The target is an RES domain-containing protein from Bacteroidota.

Target sequence: MMVYHLGRSKYATQLTGEGAKLHGGRWNVIGQPCIYTSAARSLCVLEYAANVYLDEIAQDLSFTAYEIPEDGWASFQLKELPAGWMEISSSMFVKEWGTKQLQKYLALKLPSVILPSEFNFLLNPLHPDFKKVHIKEVETFTFDSRIKK

Starting nanobody sequence: QVQLVESGGGLVQAGGSLRLSCAASGFISSVRVYAWFRRAPGKEREFVAAIETRRLVTFYTDSVKGRFTISRDHAKNTVSLQMNSLRPEDTAVYYCAARLTNVRSTNPEKYDYWGQGTRVTVSA

The two are predicted to dock like this:
Amino acid sequence: MMVYHLGRSKYATQLTGEGAKLHGGRWNVIGQPCIYTSAARSLCVLEYAANVYLDEIAQDLSFTAYEIPEDGWASFQLKELPAGWMEISSSMFVKEWGTKQLQKYLALKLPSVILPSEFNFLLNPLHPDFKKVHIKEVETFTFDSRIKK
Amino acid sequence: QVQLVESGGGLVQAGGSLRLSCAASGFISSVRVYAWFRRAPGKEREFVAAIETRRLVTFYTDSVKGRFTISRDHAKNTVSLQMNSLRPEDTAVYYCAARLTNVRSTNPEKYDYWGQGTRVTVSA
């Protein structure tokens, strides 16, 4: 299965999850490496735009396409998700929950807060099965100027 | 209509270096990615490295990272592969490929134009 990340071209082929480790994310505490990916490139763009002011968009972005094994992710019913997972700012409770799941599974299939009918995939680069994750494509990307209007 | 001609292959001892060159001609202004692939005896073509023509960003297969460097000379319309610390498993025919979209892909079927190849043999 193919999943996608949008980020700085300089780091597009790094499989470390360093950014999320250093800064935390919606579903991980600081200190837990993970790679935030989306089921579609368009969702990556939407996720990036929701989290970055338009005047702060990096000039040198790339998509990275990861191939993950078809049996390589855990999914969750909405009732299994931690309370408050949809809030604009994620709580430590949500981050701790996600971190515990990442310690068990190679990947987590989690609904996008931006577009809940679609999914993000959180990859754990420290999982024993991460060797089954492969970069298949890297593609430079520039935001269309009409998005800012 | 893009033509690609590789050169610089040969016999080298393990630990040695070679520099491959790919001369591009024809309607090359539309090329967005140049790549090197290789085919070892009895194996399928495998991705080695790619460079995007506008931003000069690169992508390498894991087994060559830190040993191989892809570069482009825009003025001479050449793409080079500097191969250092060569190993016997690097023995293959090396092919230059070109693509009209900006995707550095590991899939050889995504590339529109191909050279005829240059042979590299790495002896133990």

All structures and binding effects here are computed predictions, not measurements.

## Design 1

Problem: The binder, numbered sequentially, changes I to T at position 28 and T to V at position 106. I28 in CDR1 has no steady target contact; T106 in CDR3 packs against target K136 and hydrogen-bonds to its backbone. What happens?

Solution: Predicted affinity is higher, making this the incumbent, the best design so far and the base for further mutations. T28 makes no steady contact. V106 loses the hydroxyl's bond but keeps the packing and backbone pairing. Neither mutation can be credited alone.

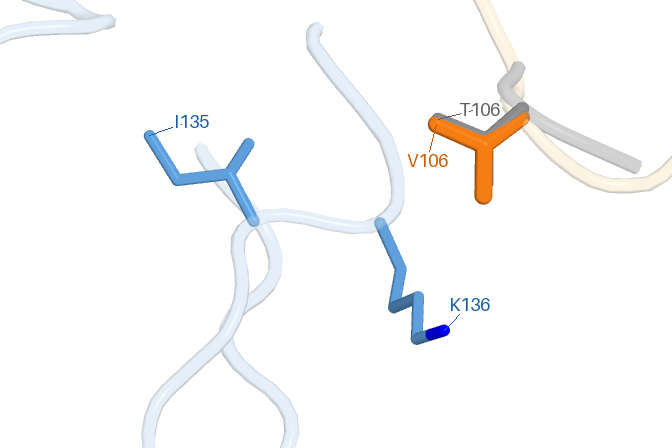
T to V at position 106 beside target I135 and K136, with the old side chain gray, the new orange and target residues blue. Here and below, any dashes link polar atoms that lie close in one sampled model; a bond that most other predictions lack is treated as absent in the text.

## Design 2

Problem: Binder V103 in CDR3 rests against target E137 and E139. What does V to L at position 103 do?

Solution: The design is far less likely to bind, by the model. No reliable pose emerges, perhaps because the longer leucine does not fit against these glutamates.

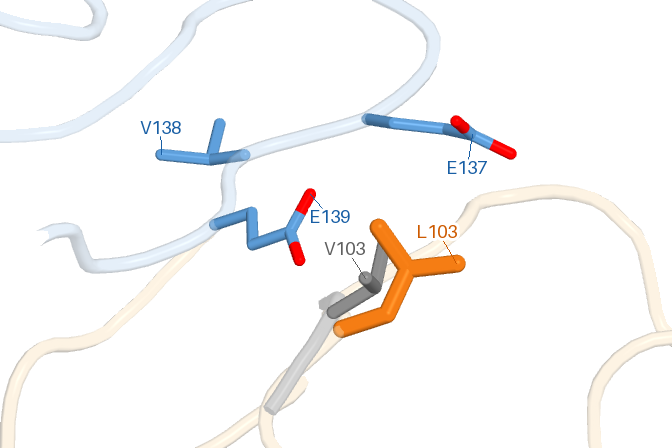
V to L at position 103, with target E137, V138 and E139.

## Design 3

Problem: Binder R55 in CDR2 packs against target T140 and hydrogen-bonds to T142 and the L61 and F141 backbones. Binder S105 in CDR3 touches and hydrogen-bonds to target E137. What follows from R to G at position 55 with S to K at position 105?

Solution: Predicted affinity is much lower. The binder cannot be placed with confidence, and disruption at either hydrogen-bonding site could be responsible.

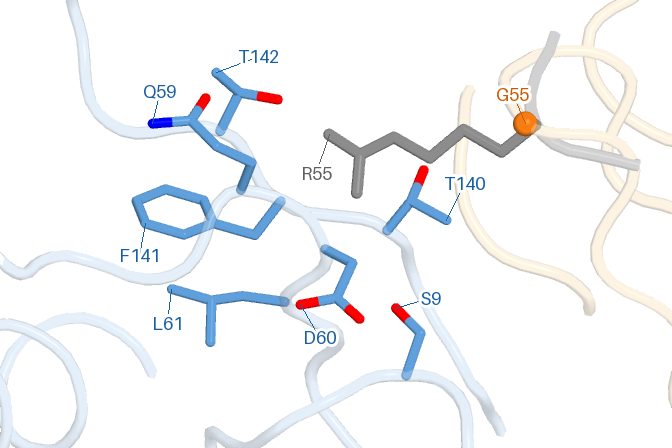
R to G at position 55, overlaid on the incumbent's pose near target L61 and T140 to T142.

## Design 4

Problem: Binder R55 reaches target L61 and T140 to T142. How does R to N at position 55 fare?

Solution: It is predicted to weaken binding. N55 only grazes target T140, although binder E52 gains a hydrogen bond to that threonine. Asparagine is probably too short to reach arginine's partners.

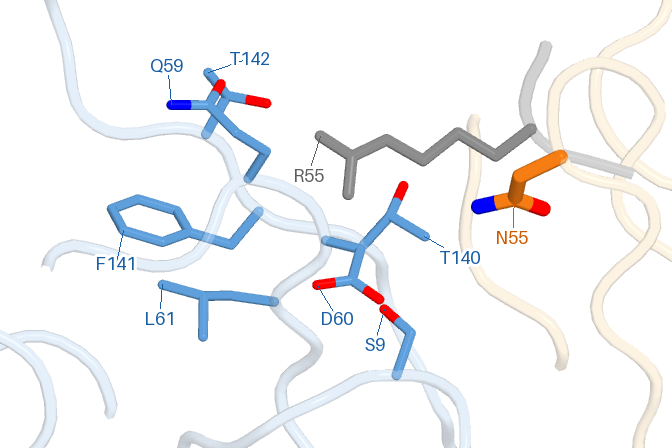
R to N at position 55, near target L61 and T140 to T142.

## Design 5

Problem: What about R to S at position 55, where the binder's arginine bonds to target L61, F141 and T142?

Solution: By the model, this design is less likely to bind. Its pose is uncertain, but serine presumably also lacks the reach.

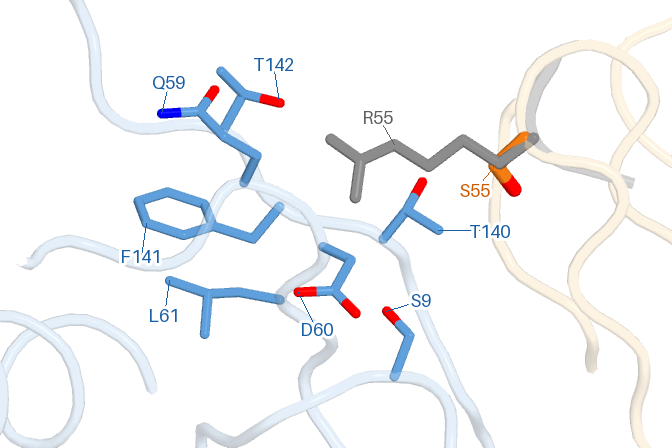
R to S at position 55, near target L61, F141 and T142.

## Design 6

Problem: Binder S105 hydrogen-bonds to target E137. What does S to K at position 105 do alone?

Solution: The mutation is predicted to weaken binding sharply, leaving no dependable pose. Lysine's charge complements glutamate, but its bulk may not fit where serine sits. This mutation could by itself account for design 3.

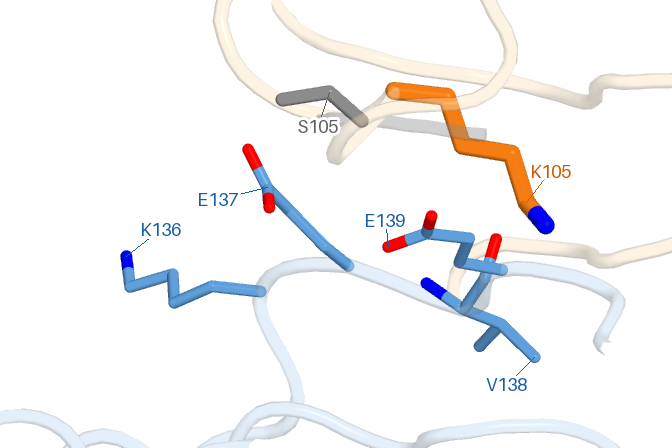
S to K at position 105, overlaid on the incumbent's pose near target K136 to E139.

## Design 7

Problem: Binder L100 in CDR3 has no lasting contact with the target. Does L to R at position 100 matter?

Solution: The design is more likely to bind, by the model, and becomes the incumbent. R100 has no steady target partner either, so the contacts do not explain the gain.

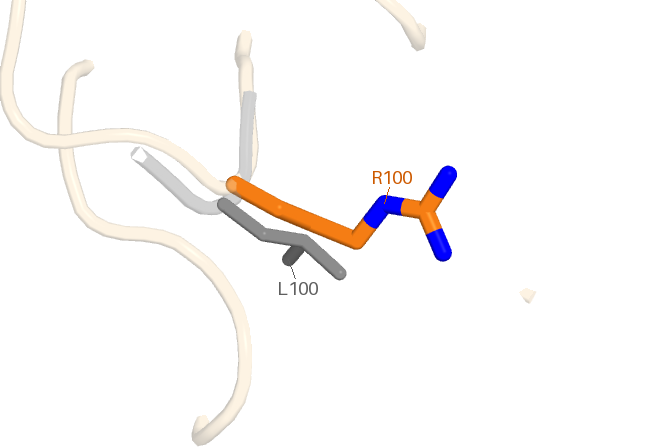
L to R at position 100, with no target residue close enough to draw.

## Design 8

Problem: Binder N102 in CDR3 hydrogen-bonds to the backbone and side chain of target T140. What is the effect of N to G at position 102?

Solution: Predicted affinity is far lower, and no convincing complex forms. Glycine has no amide side chain to offer T140 and may also loosen the loop.

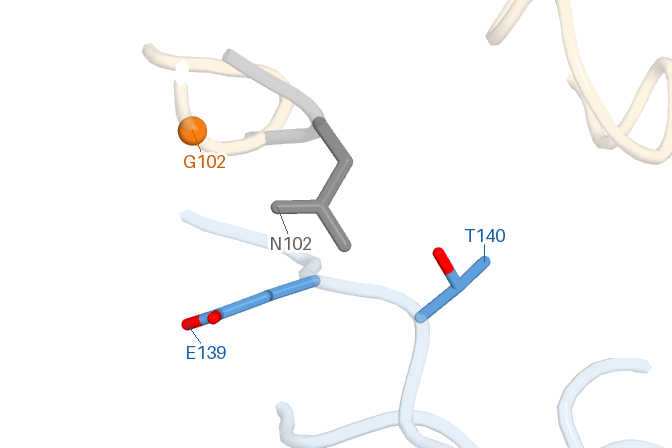
N to G at position 102, overlaid on the incumbent's pose near target E139 and T140.

## Design 9

Problem: Binder R104 in CDR3 pairs backbone to backbone with target V138 and packs against it. What comes of R to M at position 104?

Solution: It is predicted to strengthen binding greatly, giving a new incumbent. M104 keeps the same contacts, and its uncharged, greasy chain probably suits valine better. Elsewhere, binder E52 now packs against target T140, binder V57 meets target S9, and binder R55 bonds to the target's Q59 backbone. Binder S105 stops packing against target E137.

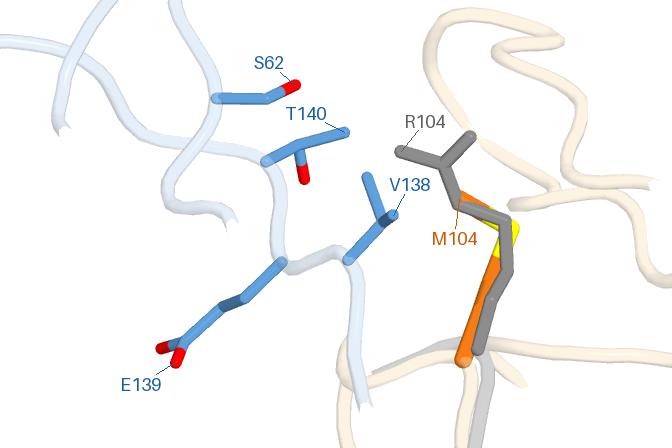
R to M at position 104, with target S62 and V138 to T140.

## Design 10

Problem: Binder R55 hydrogen-bonds to target Q59, F141 and T142, and binder N102 to target T140. How does R to K at position 55 fare with N to S at position 102?

Solution: Together they are predicted to weaken binding. K55 holds target F141 and T142 and packs against T140, but loses Q59. S102 merely brushes target V138 to T140. Lost hydrogen bonding at either position could be the cause.

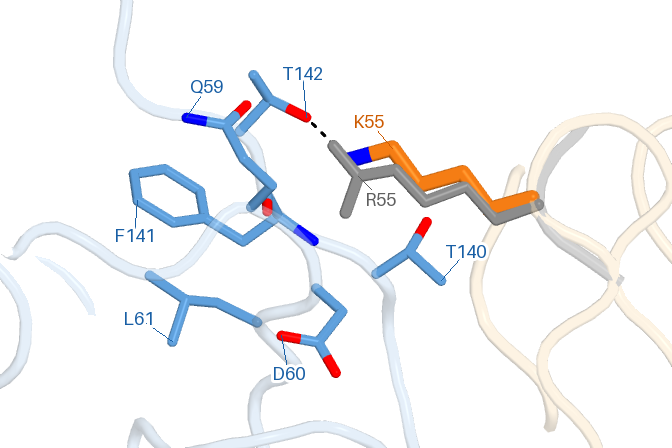
R to K at position 55, near target Q59 and T140 to T142.

## Design 11

Problem: Binder F59 in CDR2 lies against target T13, I135, E137 and V138, and binder M104 also contacts that valine. What happens with F to H at position 59 and M to H at position 104?

Solution: The model finds this design much less likely to bind and settles on no trustworthy pose. Polar histidines may suit the nonpolar surface around target V138 poorly, though their effects cannot be separated.

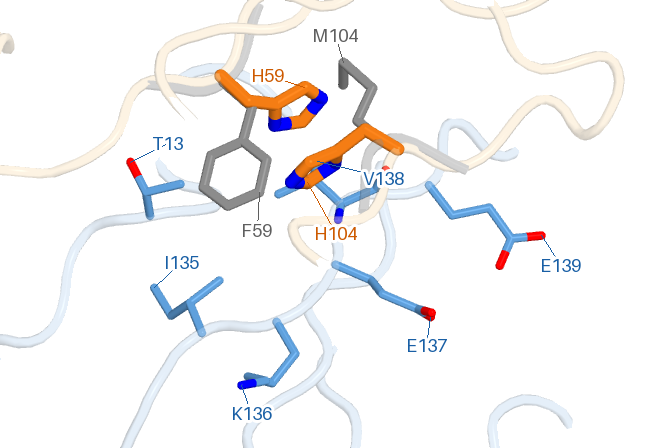
F to H at position 59 and M to H at position 104, overlaid on the incumbent's pose near target T13 and I135 to E139.

## Design 12

Problem: The ring of binder F59 covers target T13, I135, E137 and V138. What does F to V at position 59 do?

Solution: Predicted affinity is lower. V59 retains target T13 and V138 but misses I135 and E137, suggesting that size matters here as well as hydrophobicity.

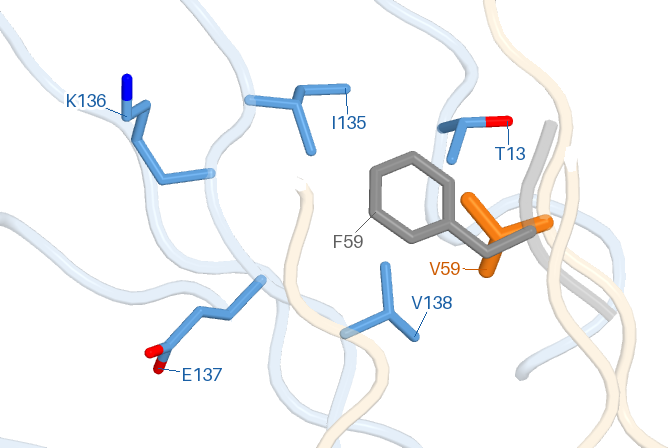
F to V at position 59, with target T13 and I135 to V138.

## Design 13

Problem: Binder V106 packs against target K136 and pairs with its backbone. What results from V to T at position 106, restoring the starting residue?

Solution: Predicted affinity is about the same, and the incumbent keeps valine. T106 preserves those contacts and adds a hydrogen bond to the K136 backbone, apparently for little benefit. The gain in design 1 may therefore owe something to position 28, although the binder has since changed elsewhere.

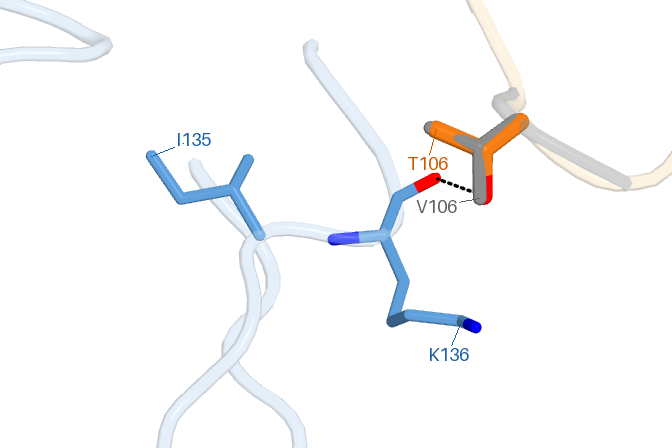
V to T at position 106, beside target I135 and K136.

## Design 14

Problem: Binder R32 in CDR1 skims target T140, while binder F59 spans target T13, I135, E137 and V138. What follows from R to S at position 32 with F to L at position 59?

Solution: The pair is predicted to weaken binding. S32 has no steady contact, and L59 packs only against target V138. Reduced coverage at position 59 would fit design 12, but position 32 may contribute.

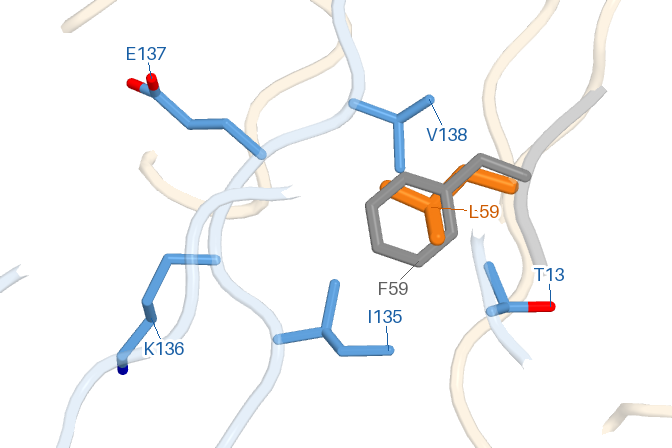
F to L at position 59, with target T13 and I135 to V138.

## Design 15

Problem: Binder V103 sits against target E137 and E139. How does V to T at position 103 compare?

Solution: By the model, it is about as likely to bind, so the incumbent stands. T103 meets the same glutamates, and binder S105 regains packing against target E137. Threonine resembles valine in shape, which seems to matter more here than polarity.

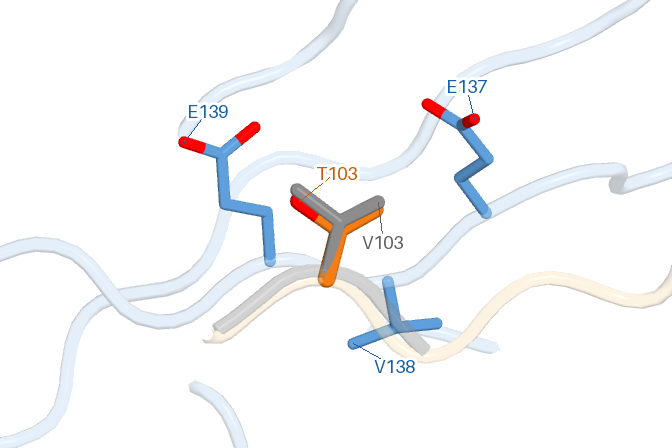
V to T at position 103, with target E137, V138 and E139.

## Design 16

Problem: Binder N102 bonds to target T140, and binder V103 touches target E137 and E139. What do N to H at position 102 and V to A at position 103 do together?

Solution: Predicted affinity is lower. Yet H102 packs against target E139 and T140, bonding to the former and the latter's backbone. A103 still touches both glutamates, and binder R99 gains a salt bridge to target E137. Losing the bond to T140's side chain, or valine's bulk, may outweigh these additions.

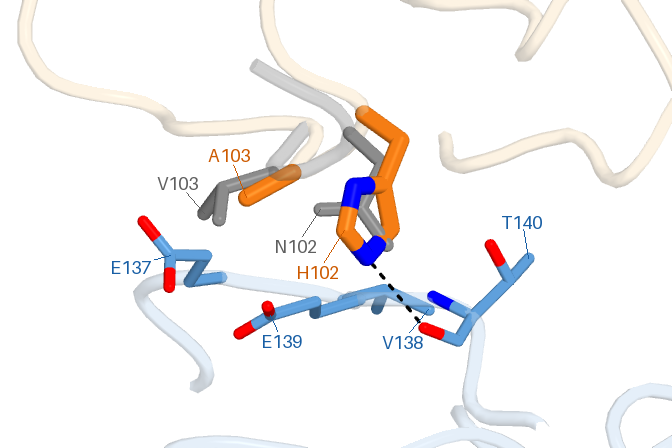
N to H at position 102 and V to A at position 103, along target E137 to T140.

## Design 17

Problem: Binder R55 bonds to target Q59, F141 and T142; binder F59 covers target T13, I135, E137 and V138. What comes of R to L at position 55 with F to V at position 59?

Solution: The design is far less likely to bind, by the model. L55 packs against target T140 without hydrogen bonding, and V59 reaches only target T13 and V138. The drop exceeds that in design 12, suggesting that the losses accumulate.

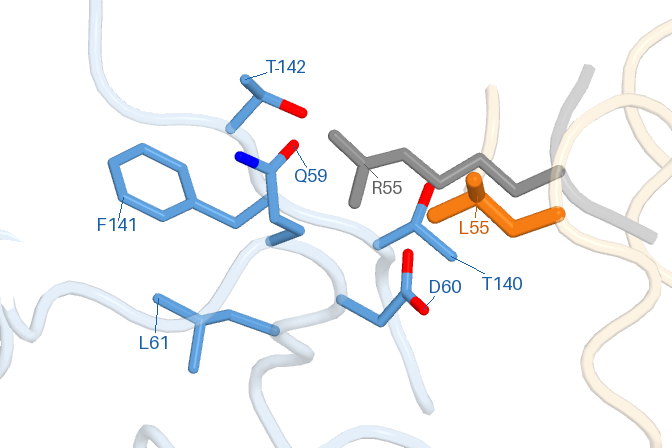
R to L at position 55, near target Q59 and T140 to T142.

## What the target wants

The best is design 9, with far higher predicted affinity than the start and a confidently modelled interface. It carries I to T at position 28, L to R at position 100, R to M at position 104 and T to V at position 106.

Final sequence: QVQLVESGGGLVQAGGSLRLSCAASGFTSSVRVYAWFRRAPGKEREFVAAIETRRLVTFYTDSVKGRFTISRDHAKNTVSLQMNSLRPEDTAVYYCAARRTNVMSVNPEKYDYWGQGTRVTVSA

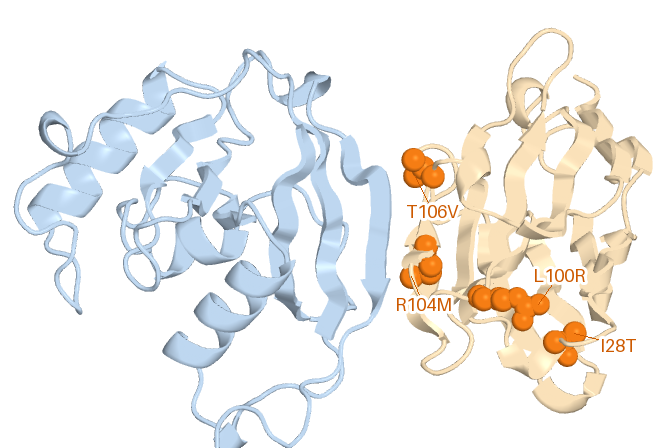
The final complex, target pale blue and binder pale orange, with side chains that differ from the start as orange spheres.

The predictions favor a CDR3 that runs along the target strand from K136 to T140, pairing backbones through binder positions 104 and 106. They favor asparagine at 102 to hydrogen-bond with target T140, methionine at 104 against target V138, and a small serine at 105. Compact, branched valine or threonine serves at 103 and 106.

In CDR2, they favor a long hydrogen-bond donor, arginine, at 55 to reach target Q59, F141 and T142, and a broad phenylalanine ring at 59 over target T13, I135, E137 and V138. Binder R100 in CDR3 is also favored, for reasons the contacts do not reveal.

By the model, the things to avoid in the binder are shorter side chains at 55, smaller ones at 59, glycine at 102, leucine at 103, lysine at 105, and histidines together at 59 and 104.